# Reading a minibinder's interface with an anti-sigma factor antagonist

The target is an anti-sigma factor antagonist from Chloroflexota, possibly a single domain of the full protein. The binding site is a mostly helical surface on which hydrophobic side chains lie among charged and polar ones.

Target sequence: MEITVKELDHCDVISVNGRLERSTVAQLNQALEASNNRGRYNLILDLSQVEYMSSAGFRALLIAQQNNRRNQRGDLILAQAPEHISQALEITGFREFFRTFDDLSSAIEFAAQLGNAPPTDTPPPEEDRVV

The starting design is a helical minibinder of 81 residues: SKETIKKVEEIIKILEKGVEYYKKNPEKEGMEKFNYSLFRIAIDIFELYINAPEEEKEEYLKLLEKVKELKKQIIELIKEQ

Every complex described here is a computed model, and every binding outcome is a prediction rather than a measurement. Each variant makes one replacement in the template, meaning the best binder so far, and is compared with it.

## 1. Ile50Glu

What happens when glutamate replaces a hydrophobic residue on the binder's second helix? Predicted affinity rises. Ile50 has no steady partner, whereas Glu50 hydrogen-bonds to the target's Tyr52 and Ser55, including the Ser55 backbone. Nearby, binder Glu47 trades its hydrogen bond to Ser55 for salt bridges with target Arg22 and Arg59. A polar side chain seems to suit this polar patch, and the variant becomes the template.

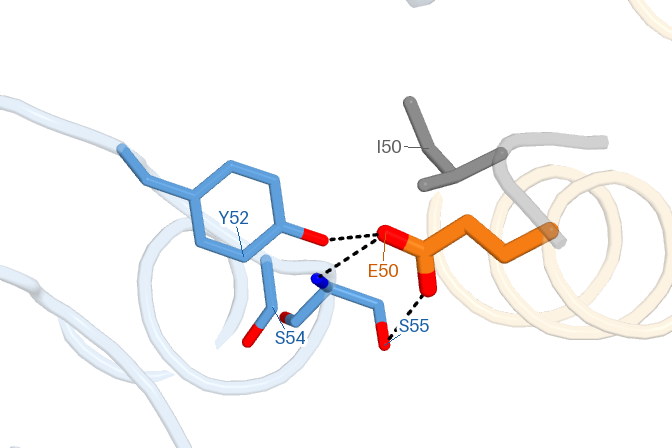
Ile50Glu beside target Tyr52, Ser54 and Ser55, with the old side chain gray, the new one orange and target residues blue. Only one of the repeated predictions is pictured each time, with dashes for its possible hydrogen bonds; the description keeps to bonds found in a majority of the models.

## 2. Phe39Pro

How does proline fare in place of an aromatic ring on the same helix? Predicted affinity stays about level. Phe39 rests against target Leu62, Phe94 and Phe97, and proline keeps Leu62 and Phe97. The binder shifts, so that its Ala42 meets Phe94 while its Tyr36 leaves Leu62. Proline usually strains a helix, but this rearrangement may compensate. The template keeps Phe39.

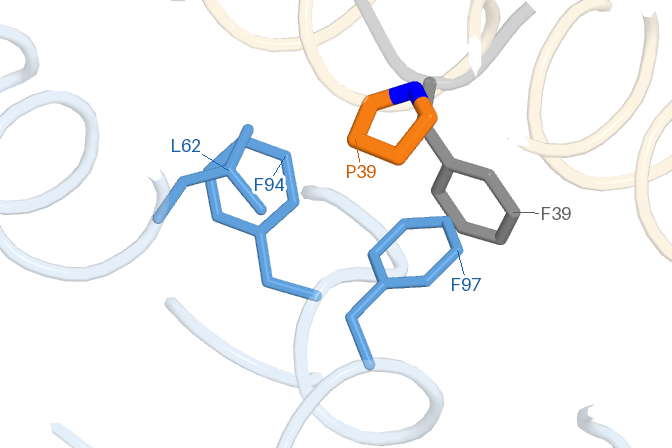
Phe39Pro with target Leu62, Phe94 and Phe97, the old binder laid onto the new pose.

## 3. Ile43Gln

What does glutamine do one turn farther along? Predicted affinity falls sharply. Ile43 nestles among target Ser55, Phe58, Arg59, Leu62 and Phe94, while the glutamine variant cannot be placed reliably on the target. Burying an amide in such largely nonpolar surroundings is probably costly, and Ile43 stays.

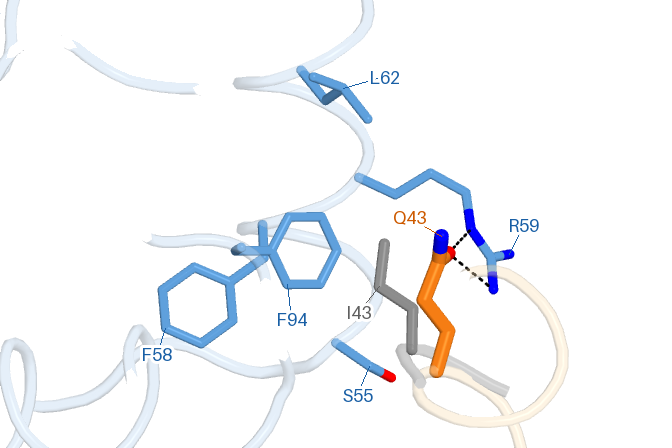
Ile43Gln among target Ser55, Phe58, Arg59, Leu62 and Phe94.

## 4. Glu50Gln

What if the acid at binder position 50 becomes a neutral amide? Predicted affinity hardly moves. The hydrogen bonds to target Tyr52 and Ser55 disappear, and Gln50 finds no lasting contact. The salt bridge from binder Glu47 to target Arg22 also goes, along with some nearby packing. The earlier gain may therefore owe more to replacing isoleucine with something polar than to those particular bonds. Glu50 remains.

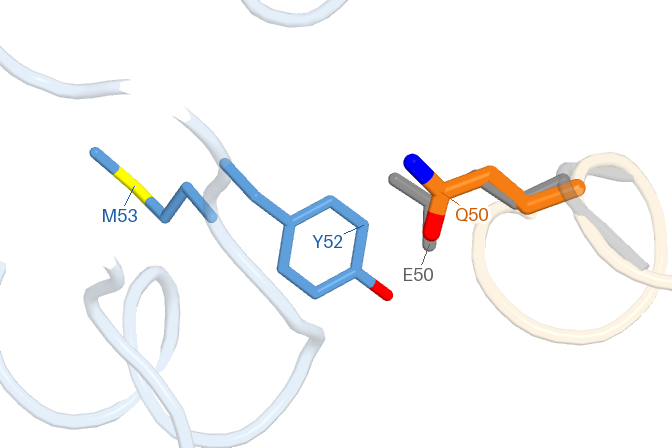
Glu50Gln near target Tyr52 and Met53, with the old binder superimposed on the new pose.

## 5. Glu47Tyr

How does tyrosine compare with the glutamate at position 47 of the second helix? Predicted affinity falls. Glu47 pairs with target Arg22 and Arg59 and lies against Ser55, but tyrosine only grazes Ser55. Binder Phe39 and Ile43 also lose touch with target Leu62. An acid likely suits this arginine-bearing patch better than a bulky neutral ring, so the replacement is dropped.

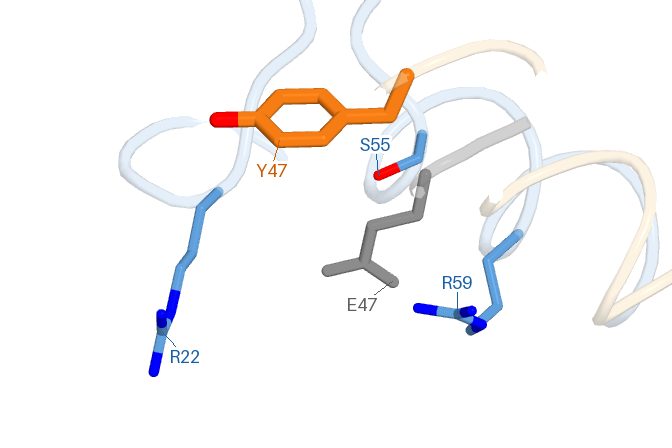
Glu47Tyr with target Arg22, Ser55 and Arg59.

## 6. Lys72Leu

On the binder's third helix, what comes of exchanging lysine for leucine? Predicted affinity is essentially unchanged. Lys72 just brushes target Glu96, and leucine sits more closely against it. A nonpolar side chain presumably gains little from an acidic neighbor, and the template retains Lys72.

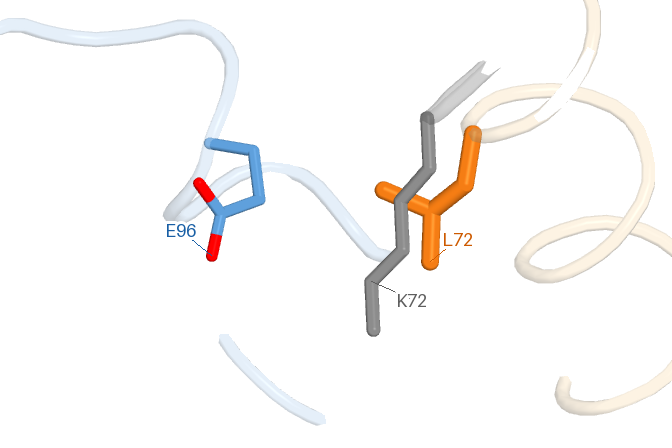
Lys72Leu next to target Glu96.

## 7. Lys68Tyr

What about tyrosine for the lysine one turn earlier? This time predicted affinity falls. Lys68 forms a salt bridge with target Glu90, hydrogen-bonds to its backbone and lies against Gly93. Tyrosine keeps the Gly93 contact and bonds to target Glu96 instead. That new bond apparently cannot make up for the double hold on Glu90, so Lys68 stays.

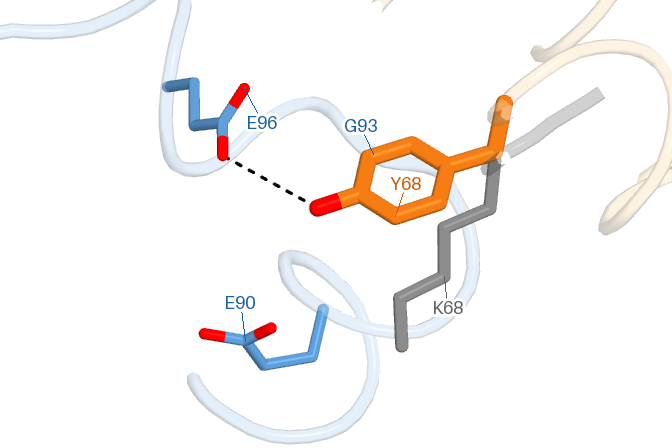
Lys68Tyr with target Glu90, Gly93 and Glu96.

## 8. Lys71Gln

What follows when another third-helix lysine becomes glutamine? Predicted affinity rises sharply. Both side chains hydrogen-bond to the backbone of target Thr92. Glutamine gives up lysine's contact with target Gly93, but binder Phe39 now reaches Gly93 and binder Ala42 settles against Thr92. The shorter, neutral side chain may preserve the bond while letting the second helix fit more snugly. Gln71 joins Glu50 in the template.

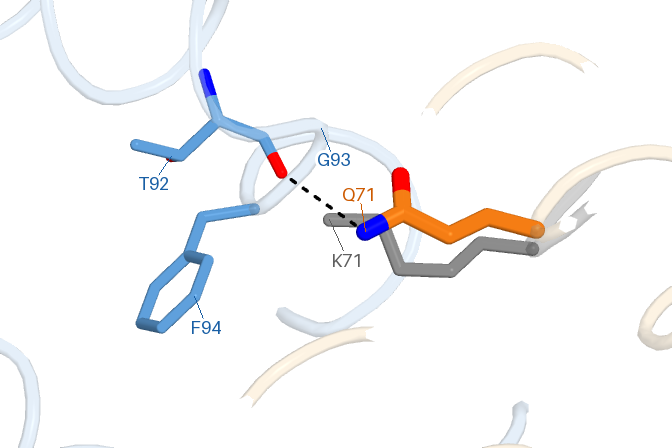
Lys71Gln beside target Thr92, Gly93 and Phe94.

## 9. Lys68Asp

How does the new template respond to a charge reversal at position 68? Predicted affinity falls steeply. With lysine, the binder engages both the side chain and the backbone of target Glu90; with aspartate, no dependable bound arrangement emerges. Aspartate cannot donate that backbone hydrogen bond and would probably repel Glu90. Lys68 is kept.

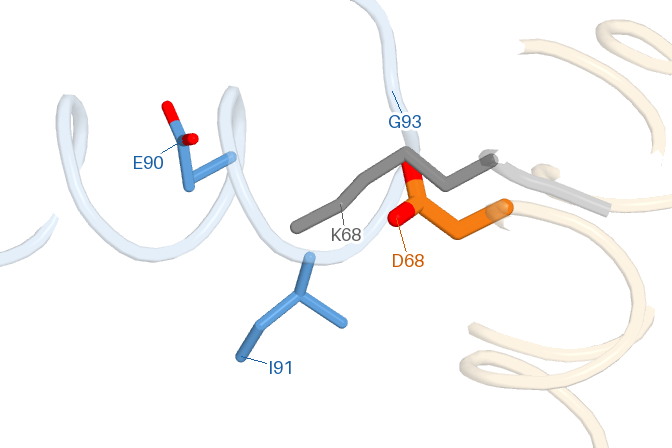
Lys68Asp with target Glu90, Ile91 and Gly93.

## 10. Leu64Tyr

What does a larger, aromatic side chain do at position 64 of the third helix? It brings a large fall in predicted affinity. Leu64 touches target Ile91 only lightly, yet the tyrosine variant has no trustworthy placement. That light contact does not explain so large an effect, though there may be too little room for the ring. The template keeps leucine.

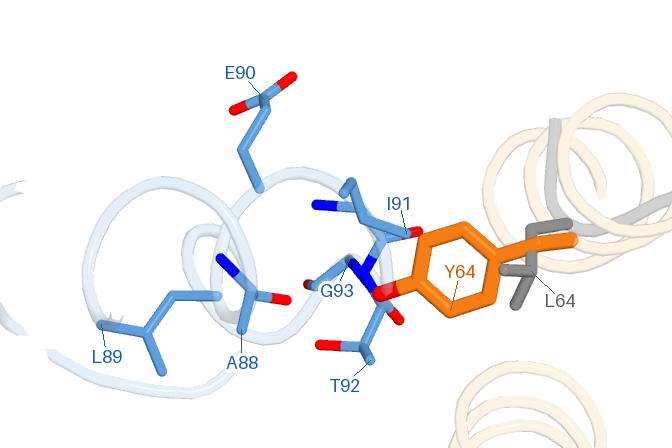
Leu64Tyr near target Ala88 through Gly93, with the variant laid onto the earlier design's pose.

## 11. Gln71Gly

What if binder position 71 has no side chain at all? Predicted affinity falls a long way. Glycine loses the hydrogen bond to the target's Thr92 backbone and offers no steady contact in return. Binder Ala42 also leaves Thr92, and binder Phe46 leaves target Ile91. These losses plausibly combine with glycine's tendency to loosen a helix. Gln71 stays.

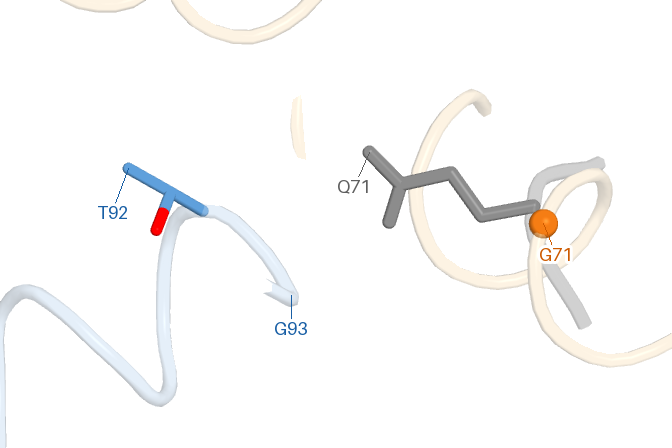
Gln71Gly beside target Thr92 and Gly93.

## 12. Arg40Gln

Back on the second helix, how does glutamine compare with arginine? Predicted affinity is much the same. Arg40 skims target Leu62, while glutamine rests against it and hydrogen-bonds to target Arg59. However, binder Ile43 loses Leu62 and binder Phe46 loses target Phe58. The gains and losses may cancel, and Arg40 remains.

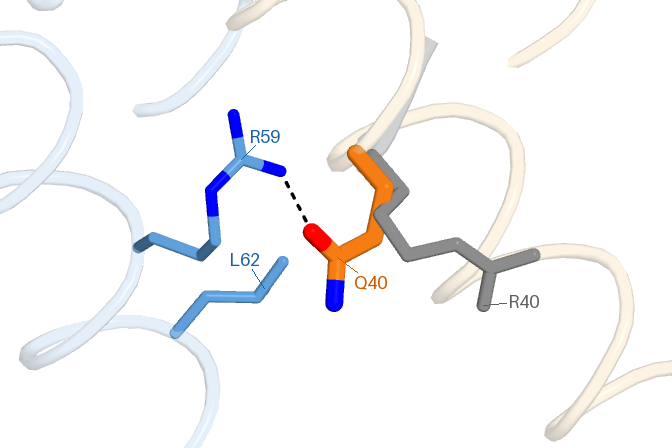
Arg40Gln with target Arg59 and Leu62.

## 13. Ile43His

How does histidine fare at binder position 43? Predicted affinity falls heavily. Isoleucine's close fit against target Phe58, Phe94 and their neighbors gives way to a complex too uncertain to interpret. Histidine and glutamine differ in shape but are both polar, which suggests that this spot favors a nonpolar side chain. The template is unchanged.

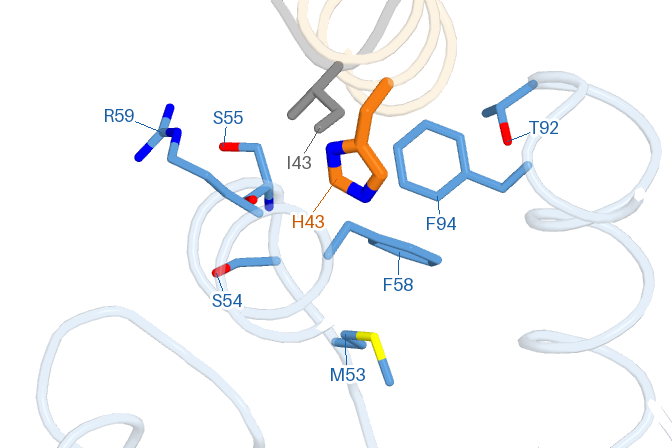
Ile43His among target residues including Ser55, Phe58, Arg59 and Phe94.

## 14. Glu80Lys

What does reversing a charge near the binder's C terminus do? Predicted affinity holds steady. Neither glutamate nor lysine makes a persistent contact with the target, so this end of the third helix is probably too remote for its charge to matter. Glu80 is retained.

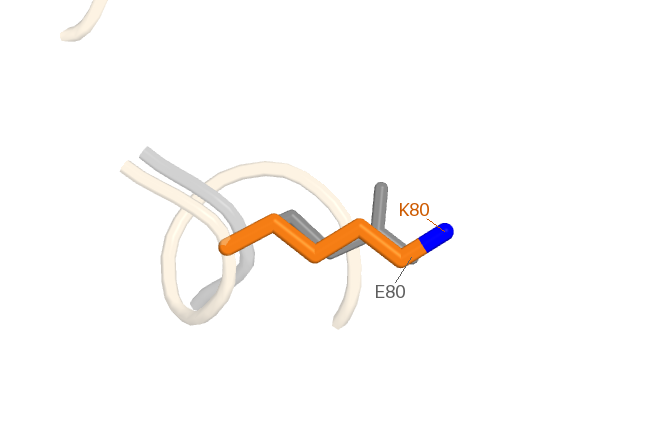
Glu80Lys, with no target residue close enough to be drawn.

## 15. Lys79His

And what of histidine at the adjacent position? There is no clear change in predicted affinity. Lys79 has no stable partner on the target in this template, and histidine gains none, consistent with a position outside the main interface. Lys79 stays.

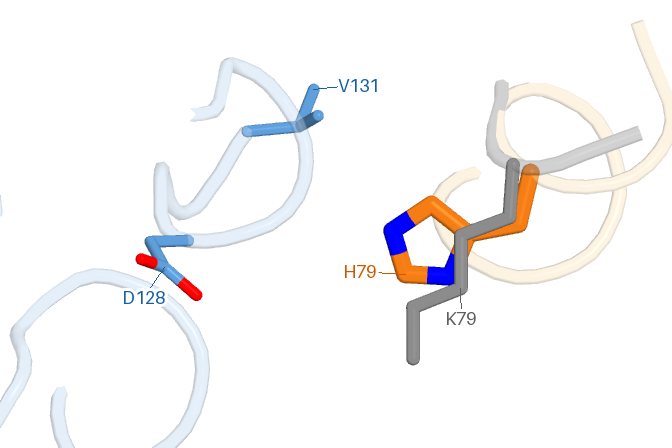
Lys79His with target Asp128 and Val131.

## 16. Gln71Phe

What happens when binder position 71 carries an aromatic ring? Predicted affinity falls sharply. Phenylalanine lies against target Gly93 and Phe97, but it cannot hydrogen-bond to the Thr92 backbone, and binder Ala42 loses its Thr92 contact. Glycine loses the same two interactions, which suggests that they matter more than added hydrophobic surface. The template keeps Gln71.

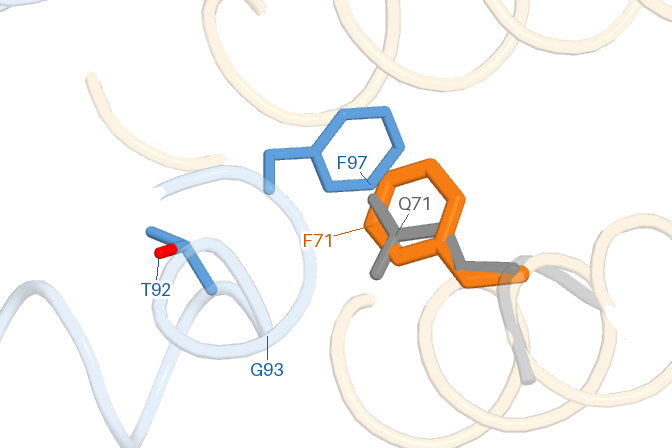
Gln71Phe with target Thr92, Gly93 and Phe97.

## 17. Asn35Ile

How does isoleucine do in place of asparagine at position 35 of the second helix? Predicted affinity rises. Asn35 makes glancing contact with target Val131, and Ile35 does likewise with target Phe97. Meanwhile, binder Ile43 and Phe46 lose target Leu62 and Phe58, respectively. The contacts do not explain the gain, although isoleucine is generally more at home within a helix than asparagine. Ile35 enters the template.

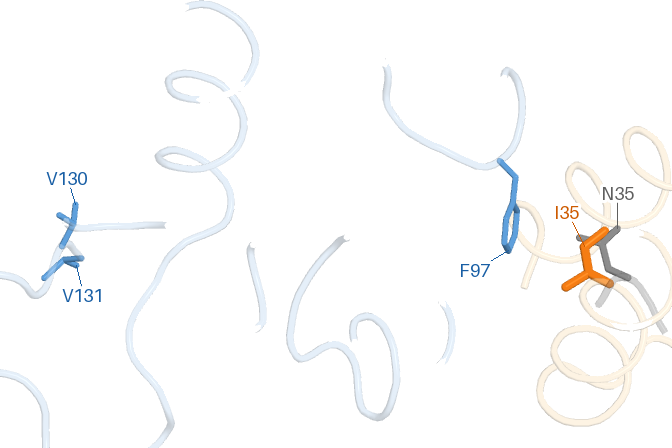
Asn35Ile near target Phe97, Val130 and Val131.

## 18. Phe46Ile

What if isoleucine replaces the ring at position 46 of that helix? Predicted affinity falls greatly. Phe46 spans target Ala88, Ile91 and Thr92, while isoleucine no longer reaches Ala88. Binder Ala42 leaves Thr92, and binder Glu47 loses its hydrogen bond and packing with target Ser55, though binder Tyr36 gains target Gln65. The larger ring may help seat the whole helix, and Phe46 stays.

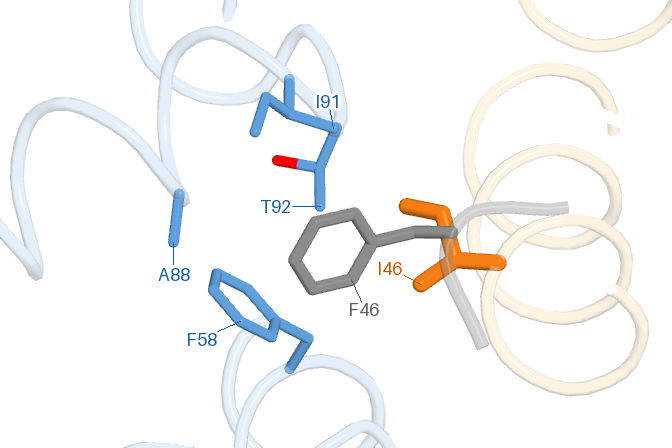
Phe46Ile with target Phe58, Ala88, Ile91 and Thr92.

## 19. Phe39Val

How does valine compare with phenylalanine at binder position 39? Predicted affinity falls. Valine keeps target Leu62, Phe94 and Phe97 but misses Gly93. Size alone is an incomplete explanation, since proline is tolerated here. That variant, however, shifts its pose and comes from an earlier template with no Gly93 contact at this position to lose. Phe39 is retained.

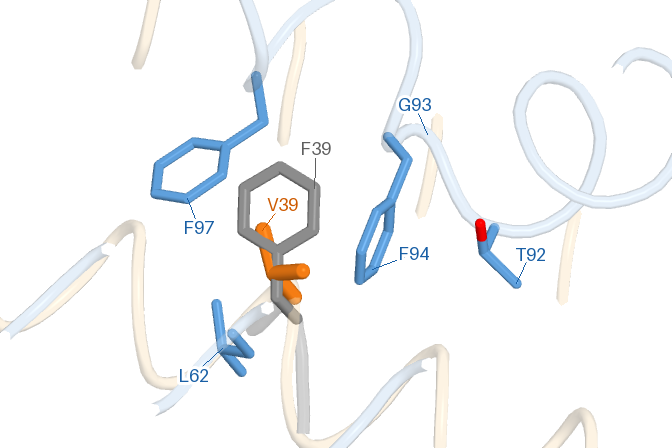
Phe39Val among target Leu62, Thr92, Gly93, Phe94 and Phe97.

## What the predictions favor

The best design carries Asn35Ile, Ile50Glu and Lys71Gln. Its interface is modeled with confidence, and its predicted affinity is far above that of the starting design.

Final sequence: SKETIKKVEEIIKILEKGVEYYKKNPEKEGMEKFIYSLFRIAIDIFELYENAPEEEKEEYLKLLEKVKELQKQIIELIKEQ

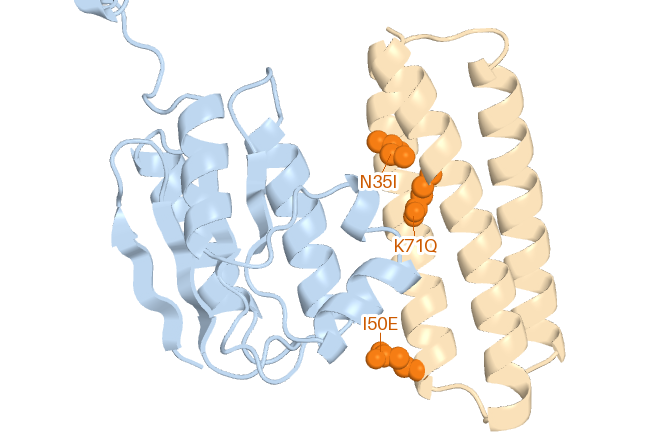
The whole final complex, with the target pale blue, the binder pale orange and side chains that differ from the start as orange spheres.

The predictions favor a hydrophobic stripe along the binder's second helix. Nonpolar Ile43 sits against target Phe58 and Phe94, and the Phe46 ring covers target Ala88, Ile91 and Thr92. Binder Tyr36 and Phe39 extend the stripe over target Leu62 and Phe97, while binder Ala42 meets Thr92.

Around this stripe, the models favor matched polar partners. Acidic Asp44 and Glu47 on the binder face target Arg59. On the third helix, positively charged Lys68 pairs with target Glu90, and neutral Gln71 hydrogen-bonds to the target's Thr92 backbone. A polar residue at binder position 50 and isoleucine at 35 are also favored, though neither has a firm contact in the final model.

The predictions argue against polar residues at binder position 43, isoleucine at 46, valine at 39, tyrosine at 47, 64 or 68, an acid at 68, and glycine or phenylalanine at 71. The replacements tried at 40, 72, 79 and 80 make little difference to predicted affinity.